# Fitting a nanobody to a helical face of a GrpB family protein

A surface that mixes oily and charged side chains makes competing demands on a binder. Its hydrocarbon can be covered profitably, but any charge buried along the way loses its water and needs a new partner. The site considered here, on a GrpB family protein from Bacteroidota, posed that problem: its helices displayed leucine, valine and phenylalanine among acidic and basic neighbors.

Target sequence: MTNFIEPHKKEWKTEFDNLRRVLLKILDGYDVDIQHVGSTAISGLHAKPILDIDIIIENKHRLGEIAIELEKVGYQNRGEQGISGRFAFRQTSTLTPKTDHAKKWQKHHLYVCFADSLALKNHLLFRDALLLDEKLVEQYSLLKIRLTKENGMTRDKYTERKTDFIVSVLESLGLDKKELHKITSENCTDRL

Starting nanobody (VHH): QVQLQESGGGLVQPGGSLRLSCAASGSISNIYAMGWYRQAPGKQREQVATILGRRFTNYADSVKGRFTISRDNAKNTVYLQMNSLKPEDTAVYYCNARWLDDSGRPLDSWGQGTQVTVSS

This is the structural model for those sequences.
């Protein structure tokens, strides 16, 4: 297994802030909140250098319009992909989102999430817990490092072992058995 | 490996108080959560109170405002202060620690359990 994670880079926050600013312009007139989630949002945490970005909408009826605006600037709508209330949008190139000047953006995963979705809930709960607790950051970072160095580690096993930790943390944060079952059956922790 | 040693259970009258203690030893630097669970006869084990990381606490609705979980990081000990005890709090109380083994796998360690009995 090659090591595909790196120490936290301060530039990830700056790159997210720039993306957020542009995305808010693209979605001007829509009531959205745009959040940096996943491991790159957490100072001190080893991560793949791929940002995870959630666009949060209260009004579900706006999804179609928002998807059109995102497609106009070079995102490919991938739908829910089996995760209820989370709609994936793939960059079609490093120049996505398109602006007046060609700009190469930090690689990122973009999602539109319903405000009441379980996927959004676990994205925010996990991030916020780690942002406020250096012990959790230390443990998760060490887990990732150990897994990437383990002989015979595969991408599938790496994802599974991460998921076990993430689910145990979410359970400790108060998610009930029905929520935890849905998270594991839908693989809602894929970007944590 | 993480070992847990509990103390503080016993018999108490309704409205009384008890303080449970649980000391952790072994691979304590790998612990990322500690807490208290309970099991009454004929019921499943249920969460009572947990501490995730250093500061995130969570309580069962039935104990909110009456029980307080706290942790002494220097002693690697978690406490459960139980006030205003009711007969329905009668159960075996178990300490739990969640930790990562040398291979990074999440594991639970459990104490032996301590009986709390609230006389009616």

All structures and binding outcomes were computed, not measured. Residues are numbered sequentially along each chain, without an antibody numbering scheme. Each candidate was built on the best design so far, called the baseline, and compared with it.

## The margins of CDR3 and CDR2

Computationally, the binder carrying D102H in CDR3 bound less favorably than the baseline. D102 had only grazed the target's R146, and the histidine variant could not be placed reliably. Losing a negative charge near that arginine may have mattered, although so faint a contact was thin evidence. The swap was dropped.

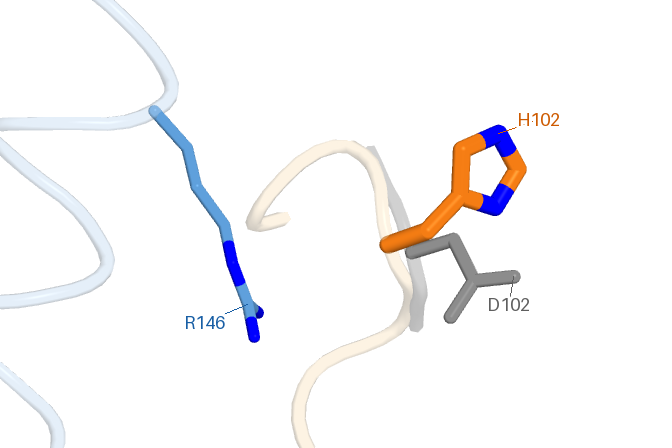
D102H beside target R146, overlaid on the earlier pose, with the old side chain gray, the new one orange and target residues blue. Throughout, dashed lines are the polar contacts of just the one model drawn; a bond that most other predictions lack is treated as absent in the text.

R55K, in CDR2, appeared detrimental to predicted binding. R55 had donated a hydrogen bond to the backbone of target L132, whereas the lysine variant had no dependable placement. Lysine keeps the charge but lacks the reach and broad donor group of arginine, which this bond perhaps required. R55 stayed.

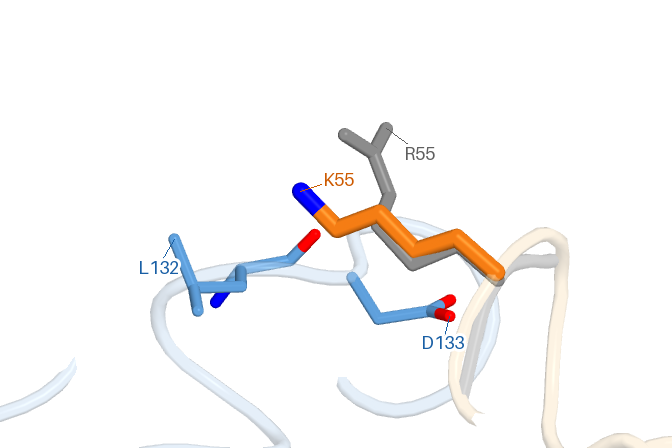
R55K overlaid on the earlier pose, with target L132 and D133.

When R54D was introduced next door, predicted binding improved. The backbone of R54 had hydrogen-bonded to target D133, while the new aspartate sat near that same acid, an apparently repulsive pairing. The target's K135 might have offered some compensation, but the contacts did not explain the gain. R54D entered the baseline.

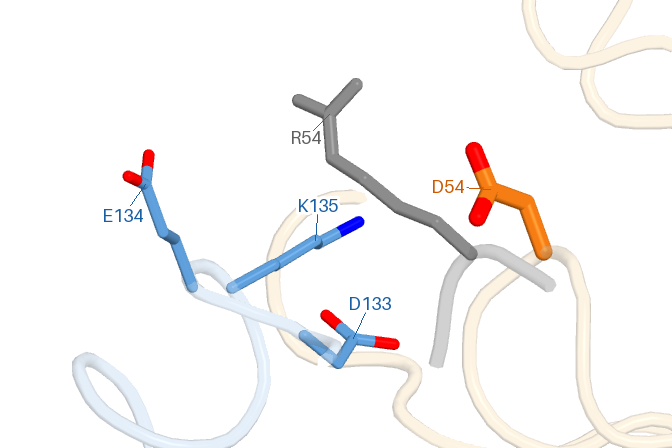
R54D with target D133, E134 and K135.

## The leucine-rich patch and its neighbors

The candidate carrying F56K+D101Y+G104S was computed to bind far less favorably than the baseline. In CDR2, F56 had rested against target A129, L132 and L173. In CDR3, D101 had brushed target R146, and G104 had skimmed L143, R146 and R161. The model found no convincing arrangement for the variant. A charge on a hydrophobic patch, a lost acid or a stiffened loop could each have contributed, and none of the swaps was kept.

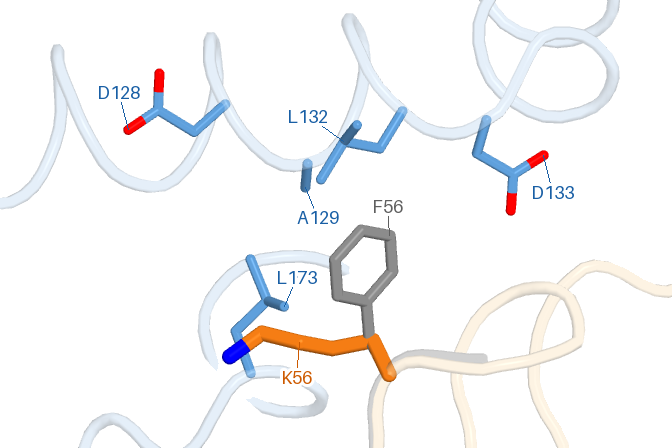
F56K overlaid on the earlier pose, with target D128, A129, L132, D133 and L173.

L52I, in CDR2, appeared harmful to modelled binding. Leucine had lain against target L136, V169, S172 and L173, but isoleucine reached only S172 and L173. Branching closer to the backbone probably left part of the patch uncovered in this setting. The binder's D54 also moved away from target D133, yet the candidate still fell short and was set aside.

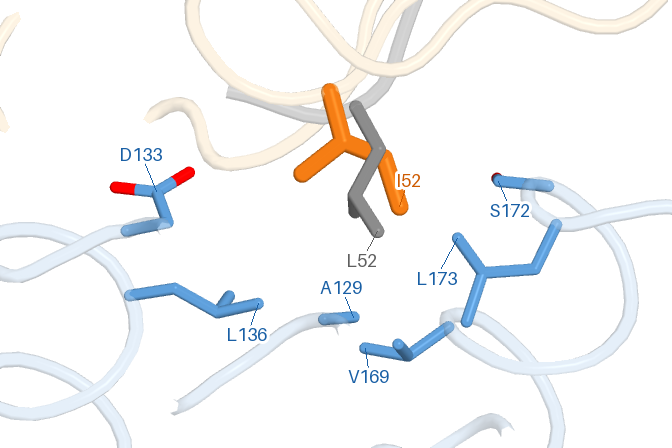
L52I with target A129, D133, L136, V169, S172 and L173.

With G53D in the same loop, predicted binding weakened sharply. Glycine had made only glancing contact with target D133, and the aspartate variant could not be positioned with any certainty. The swap likely added both bulk and negative charge where there was little room beside an acid. Glycine remained.

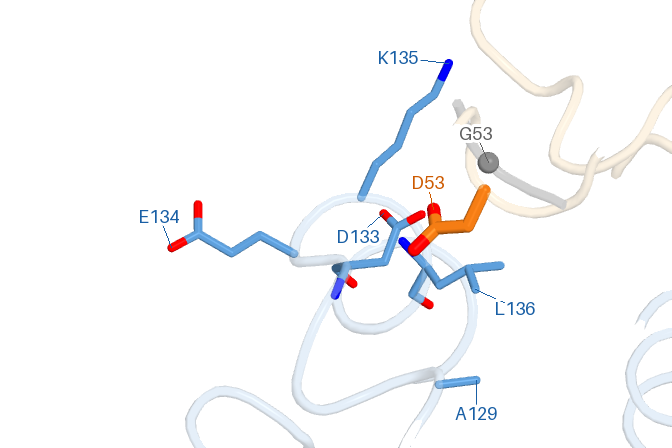
G53D overlaid on the earlier pose, with target A129, D133, E134, K135 and L136.

## The helix from D164 to L173 on the target

Computationally, the binder carrying R98D in CDR3 fared far worse than the baseline. R98 had lain against target E171 and formed a salt bridge with it, while hydrogen-bonding to S172 and the backbone of S168. No trustworthy complex emerged with aspartate. Reversing the charge presumably turned attraction into repulsion, and the swap was discarded.

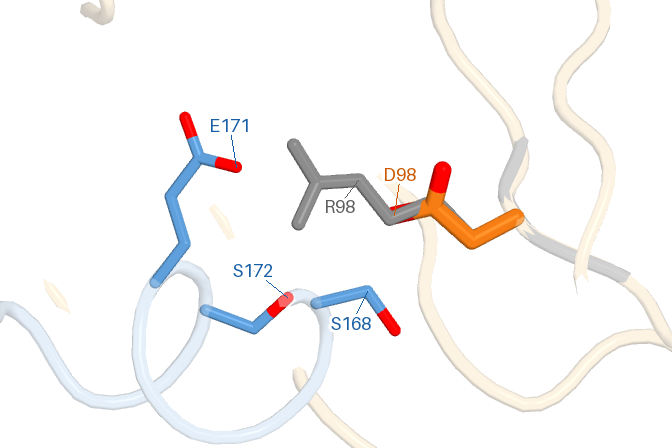
R98D overlaid on the earlier pose, with target S168, E171 and S172.

Y32F+L52I+D102H appeared beneficial to predicted binding. In CDR1, Y32 had covered target F165, S168 and V169 and hydrogen-bonded to S168. Phenylalanine gave up that bond but kept the packing and added L136. I52 again reached only target S172 and L173, and H102 grazed R146 as aspartate had.

Elsewhere, the binder's G53 gained a backbone hydrogen bond to target D133, T50 settled against S172, and P106 against S168. The binder's S29 lost its bond to target Q139, and D54 drew away from D133.

L52I and D102H had each lowered predicted binding alone, so F32 may have compensated, perhaps by covering the L136 surface that isoleucine vacated. Y32F was never tested separately, however, and the credit belonged to the combination. All three swaps joined the baseline.

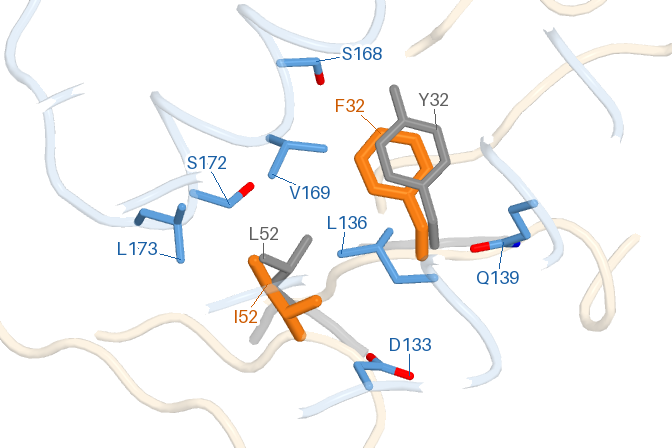
Y32F and L52I with target D133, L136, Q139, S168, V169, S172 and L173.

## The CDR2 turn at target D133

When G53A was introduced, predicted binding weakened. The backbone hydrogen bond from G53 to target D133 gave way to a faint touch. Even a methyl group may have crowded the turn or disfavored a conformation open to glycine, so the baseline stood.

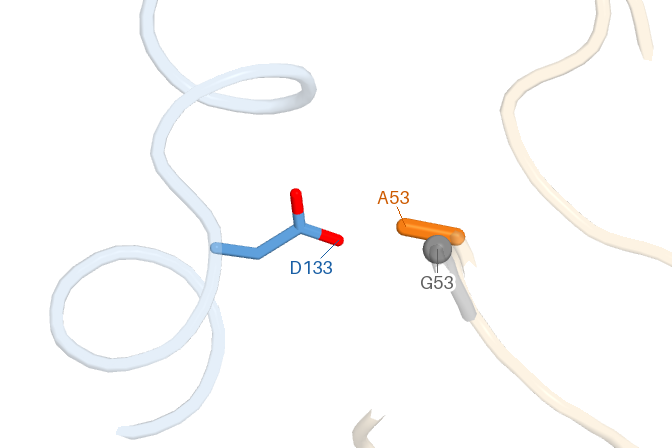
G53A beside target D133.

Computationally, G53D on this newer baseline bound much less favorably. Glycine had supplied the backbone bond to target D133, and aspartate again left the placement unresolved. Together with the alanine result, this suggested that a side chain was itself a problem here and that negative charge made it worse. G53 was retained.

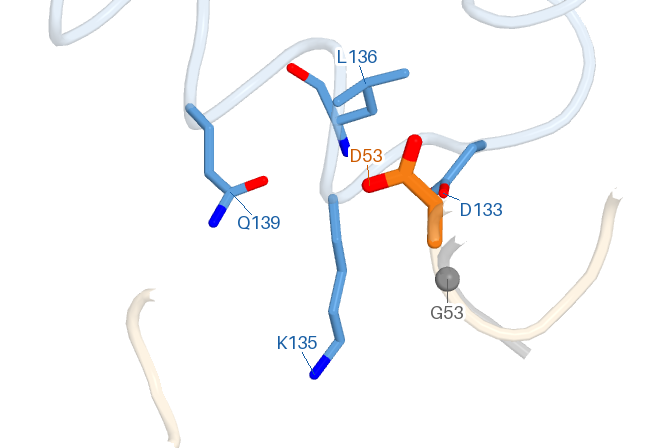
G53D overlaid on the earlier pose, with target D133, K135, L136 and Q139.

## Around target E171 and L173

R98K appeared helpful to modelled binding. Lysine lost the hydrogen bonds that arginine had made to target S168 and S172, but it kept the salt bridge with E171 and lay against both S168 and E171. Read alongside R98D, this implied that positive charge mattered more than those bonds, though it left unclear why lysine did better. K98 was carried forward.

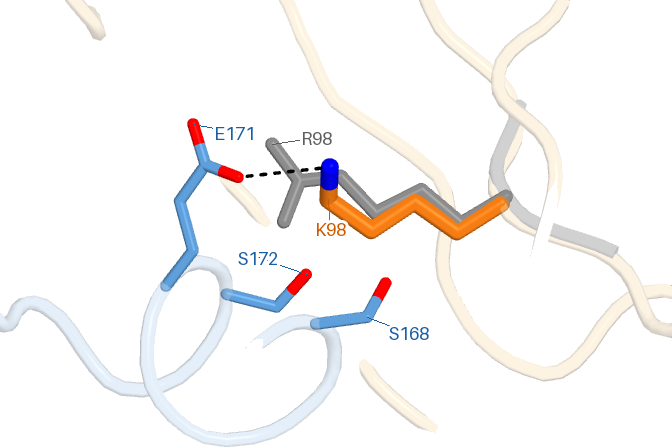
R98K with target S168, E171 and S172.

With F56S in CDR2, predicted binding improved. By this stage F56 packed only against target L173, and serine merely brushed A129 and L173. The binder's D54 gained a backbone hydrogen bond to target D133 and contact with K135, although its charge came near D133 again. Meanwhile the binder's N30 lost a backbone bond to target Q139, F32 left L136, and K98 stopped packing on E171 while keeping the salt bridge. Removing a lightly used ring may have let CDR2 settle differently. F56S became part of the baseline.

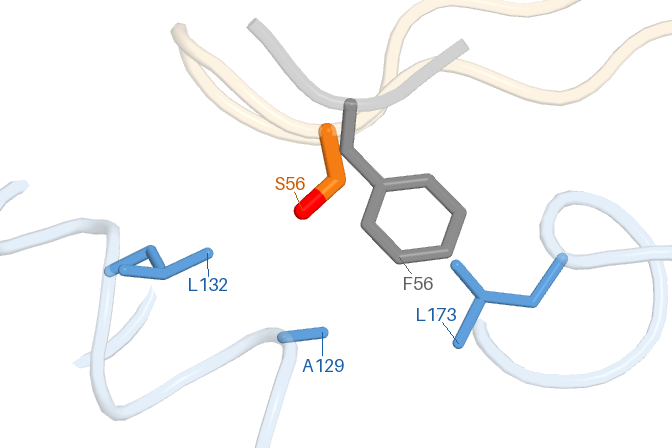
F56S with target A129, L132 and L173.

## The rim of the site

The candidate carrying I31R+L100V+S103D was computed to bind far less favorably, and in a different pose. Before, the backbone of I31 in CDR1 had hydrogen-bonded to target Q139. In CDR3, L100 had packed against target F165, and the backbone of S103 had bonded to R161.

Afterward, R31 lay on target L124 and L125, forming a salt bridge with D128 but approaching the like-charged R127. V100 met target D128, L131 and L132, while D103 just reached K13. These contacts reflected a relocated binder and could not single out a responsible swap. All three were dropped.

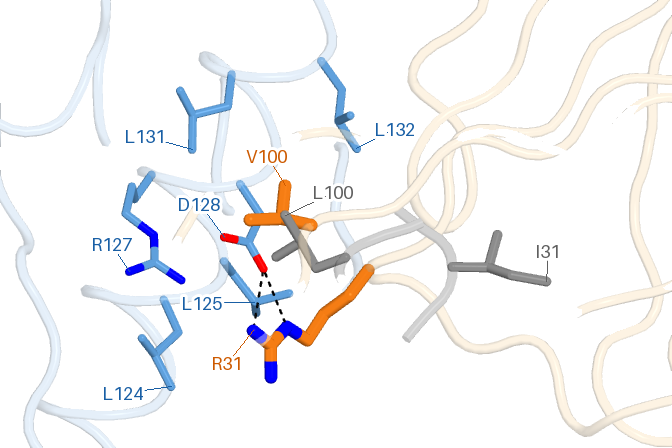
I31R and L100V, with the old binder overlaid on the new pose, near target L124, L125, R127, D128, L131 and L132.

N58T, in CDR2, appeared detrimental to predicted binding. Asparagine had rested on target L173, and threonine kept that contact while adding a hydrogen bond to the backbone of S172. The contacts did not account for the decline, a reminder that an extra bond need not be a net gain. N58 stayed.

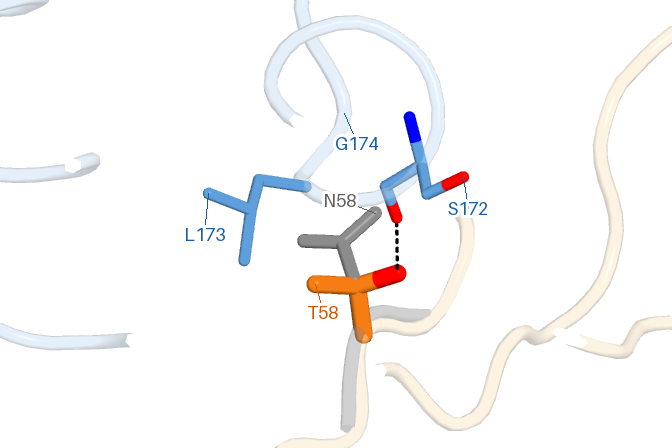
N58T with target S172, L173 and G174.

When S56F+N58L+P106Y was introduced, predicted binding fell steeply. In CDR2, S56 had skimmed target A129 and L173, and N58 had leaned on L173. In CDR3, P106 had fitted against target D164 and S168. The variant yielded no credible complex. Restoring F56 reversed a favorable swap, and replacing proline may have disturbed CDR3, but the effects could not be separated. The baseline was unchanged.

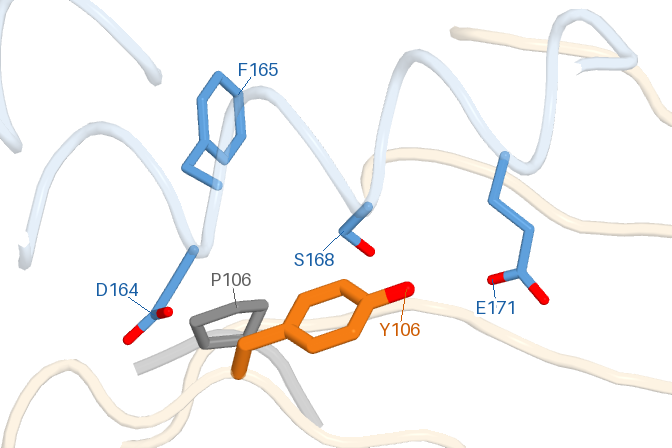
P106Y overlaid on the earlier pose, with target D164, F165, S168 and E171.

Computationally, the binder carrying G104N in CDR3 compared very poorly with the baseline. G104 had lightly touched target L143 and R146, and the asparagine variant could not be reliably located on the target. The loop probably needed the small size or backbone freedom of glycine, a reading also compatible with the earlier candidate containing G104S. Glycine was kept.

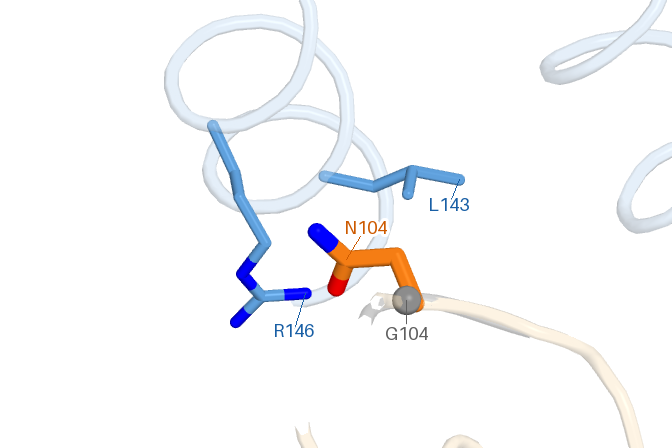
G104N overlaid on the earlier pose, with target L143 and R146.

## The assembled interface

The best design overall carried Y32F+L52I+R54D+F56S+R98K+D102H. It was predicted to bind far better than the starting nanobody, with a confidently modelled interface.

Final sequence: QVQLQESGGGLVQPGGSLRLSCAASGSISNIFAMGWYRQAPGKQREQVATIIGDRSTNYADSVKGRFTISRDNAKNTVYLQMNSLKPEDTAVYYCNAKWLDHSGRPLDSWGQGTQVTVSS

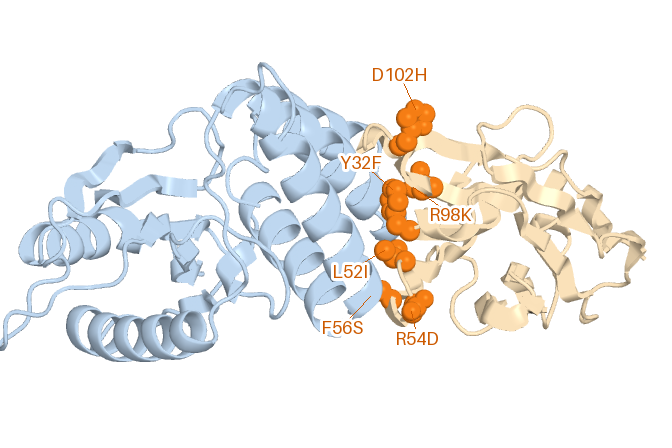
The final complex, with the target pale blue, the binder pale orange and side chains that differ from the start shown as orange spheres.

The predictions favored a hydrophobic center, with the binder's F32 on target F165 and V169, L100 on F165, and I52 on L173. F32 and I52 were supported only as a set with H102. Beside this center, binder position 98 needed a positive charge facing target E171, preferably lysine.

At the edges, the predictions favored the binder's R55 against the backbone of target L132, N58 beside L173, and aspartate over arginine at 54. Small, polar serine was preferred to phenylalanine at 56. Binder backbone bonds to target D133, Q139 and R161 completed the interface, along with P106 resting on D164 and S168.

The clearest things to avoid, according to the predictions, were an acid at binder position 98 and side chains in place of G53 or G104. Those glycines made little contact, yet they appeared to give the loops the shape and clearance that this target required.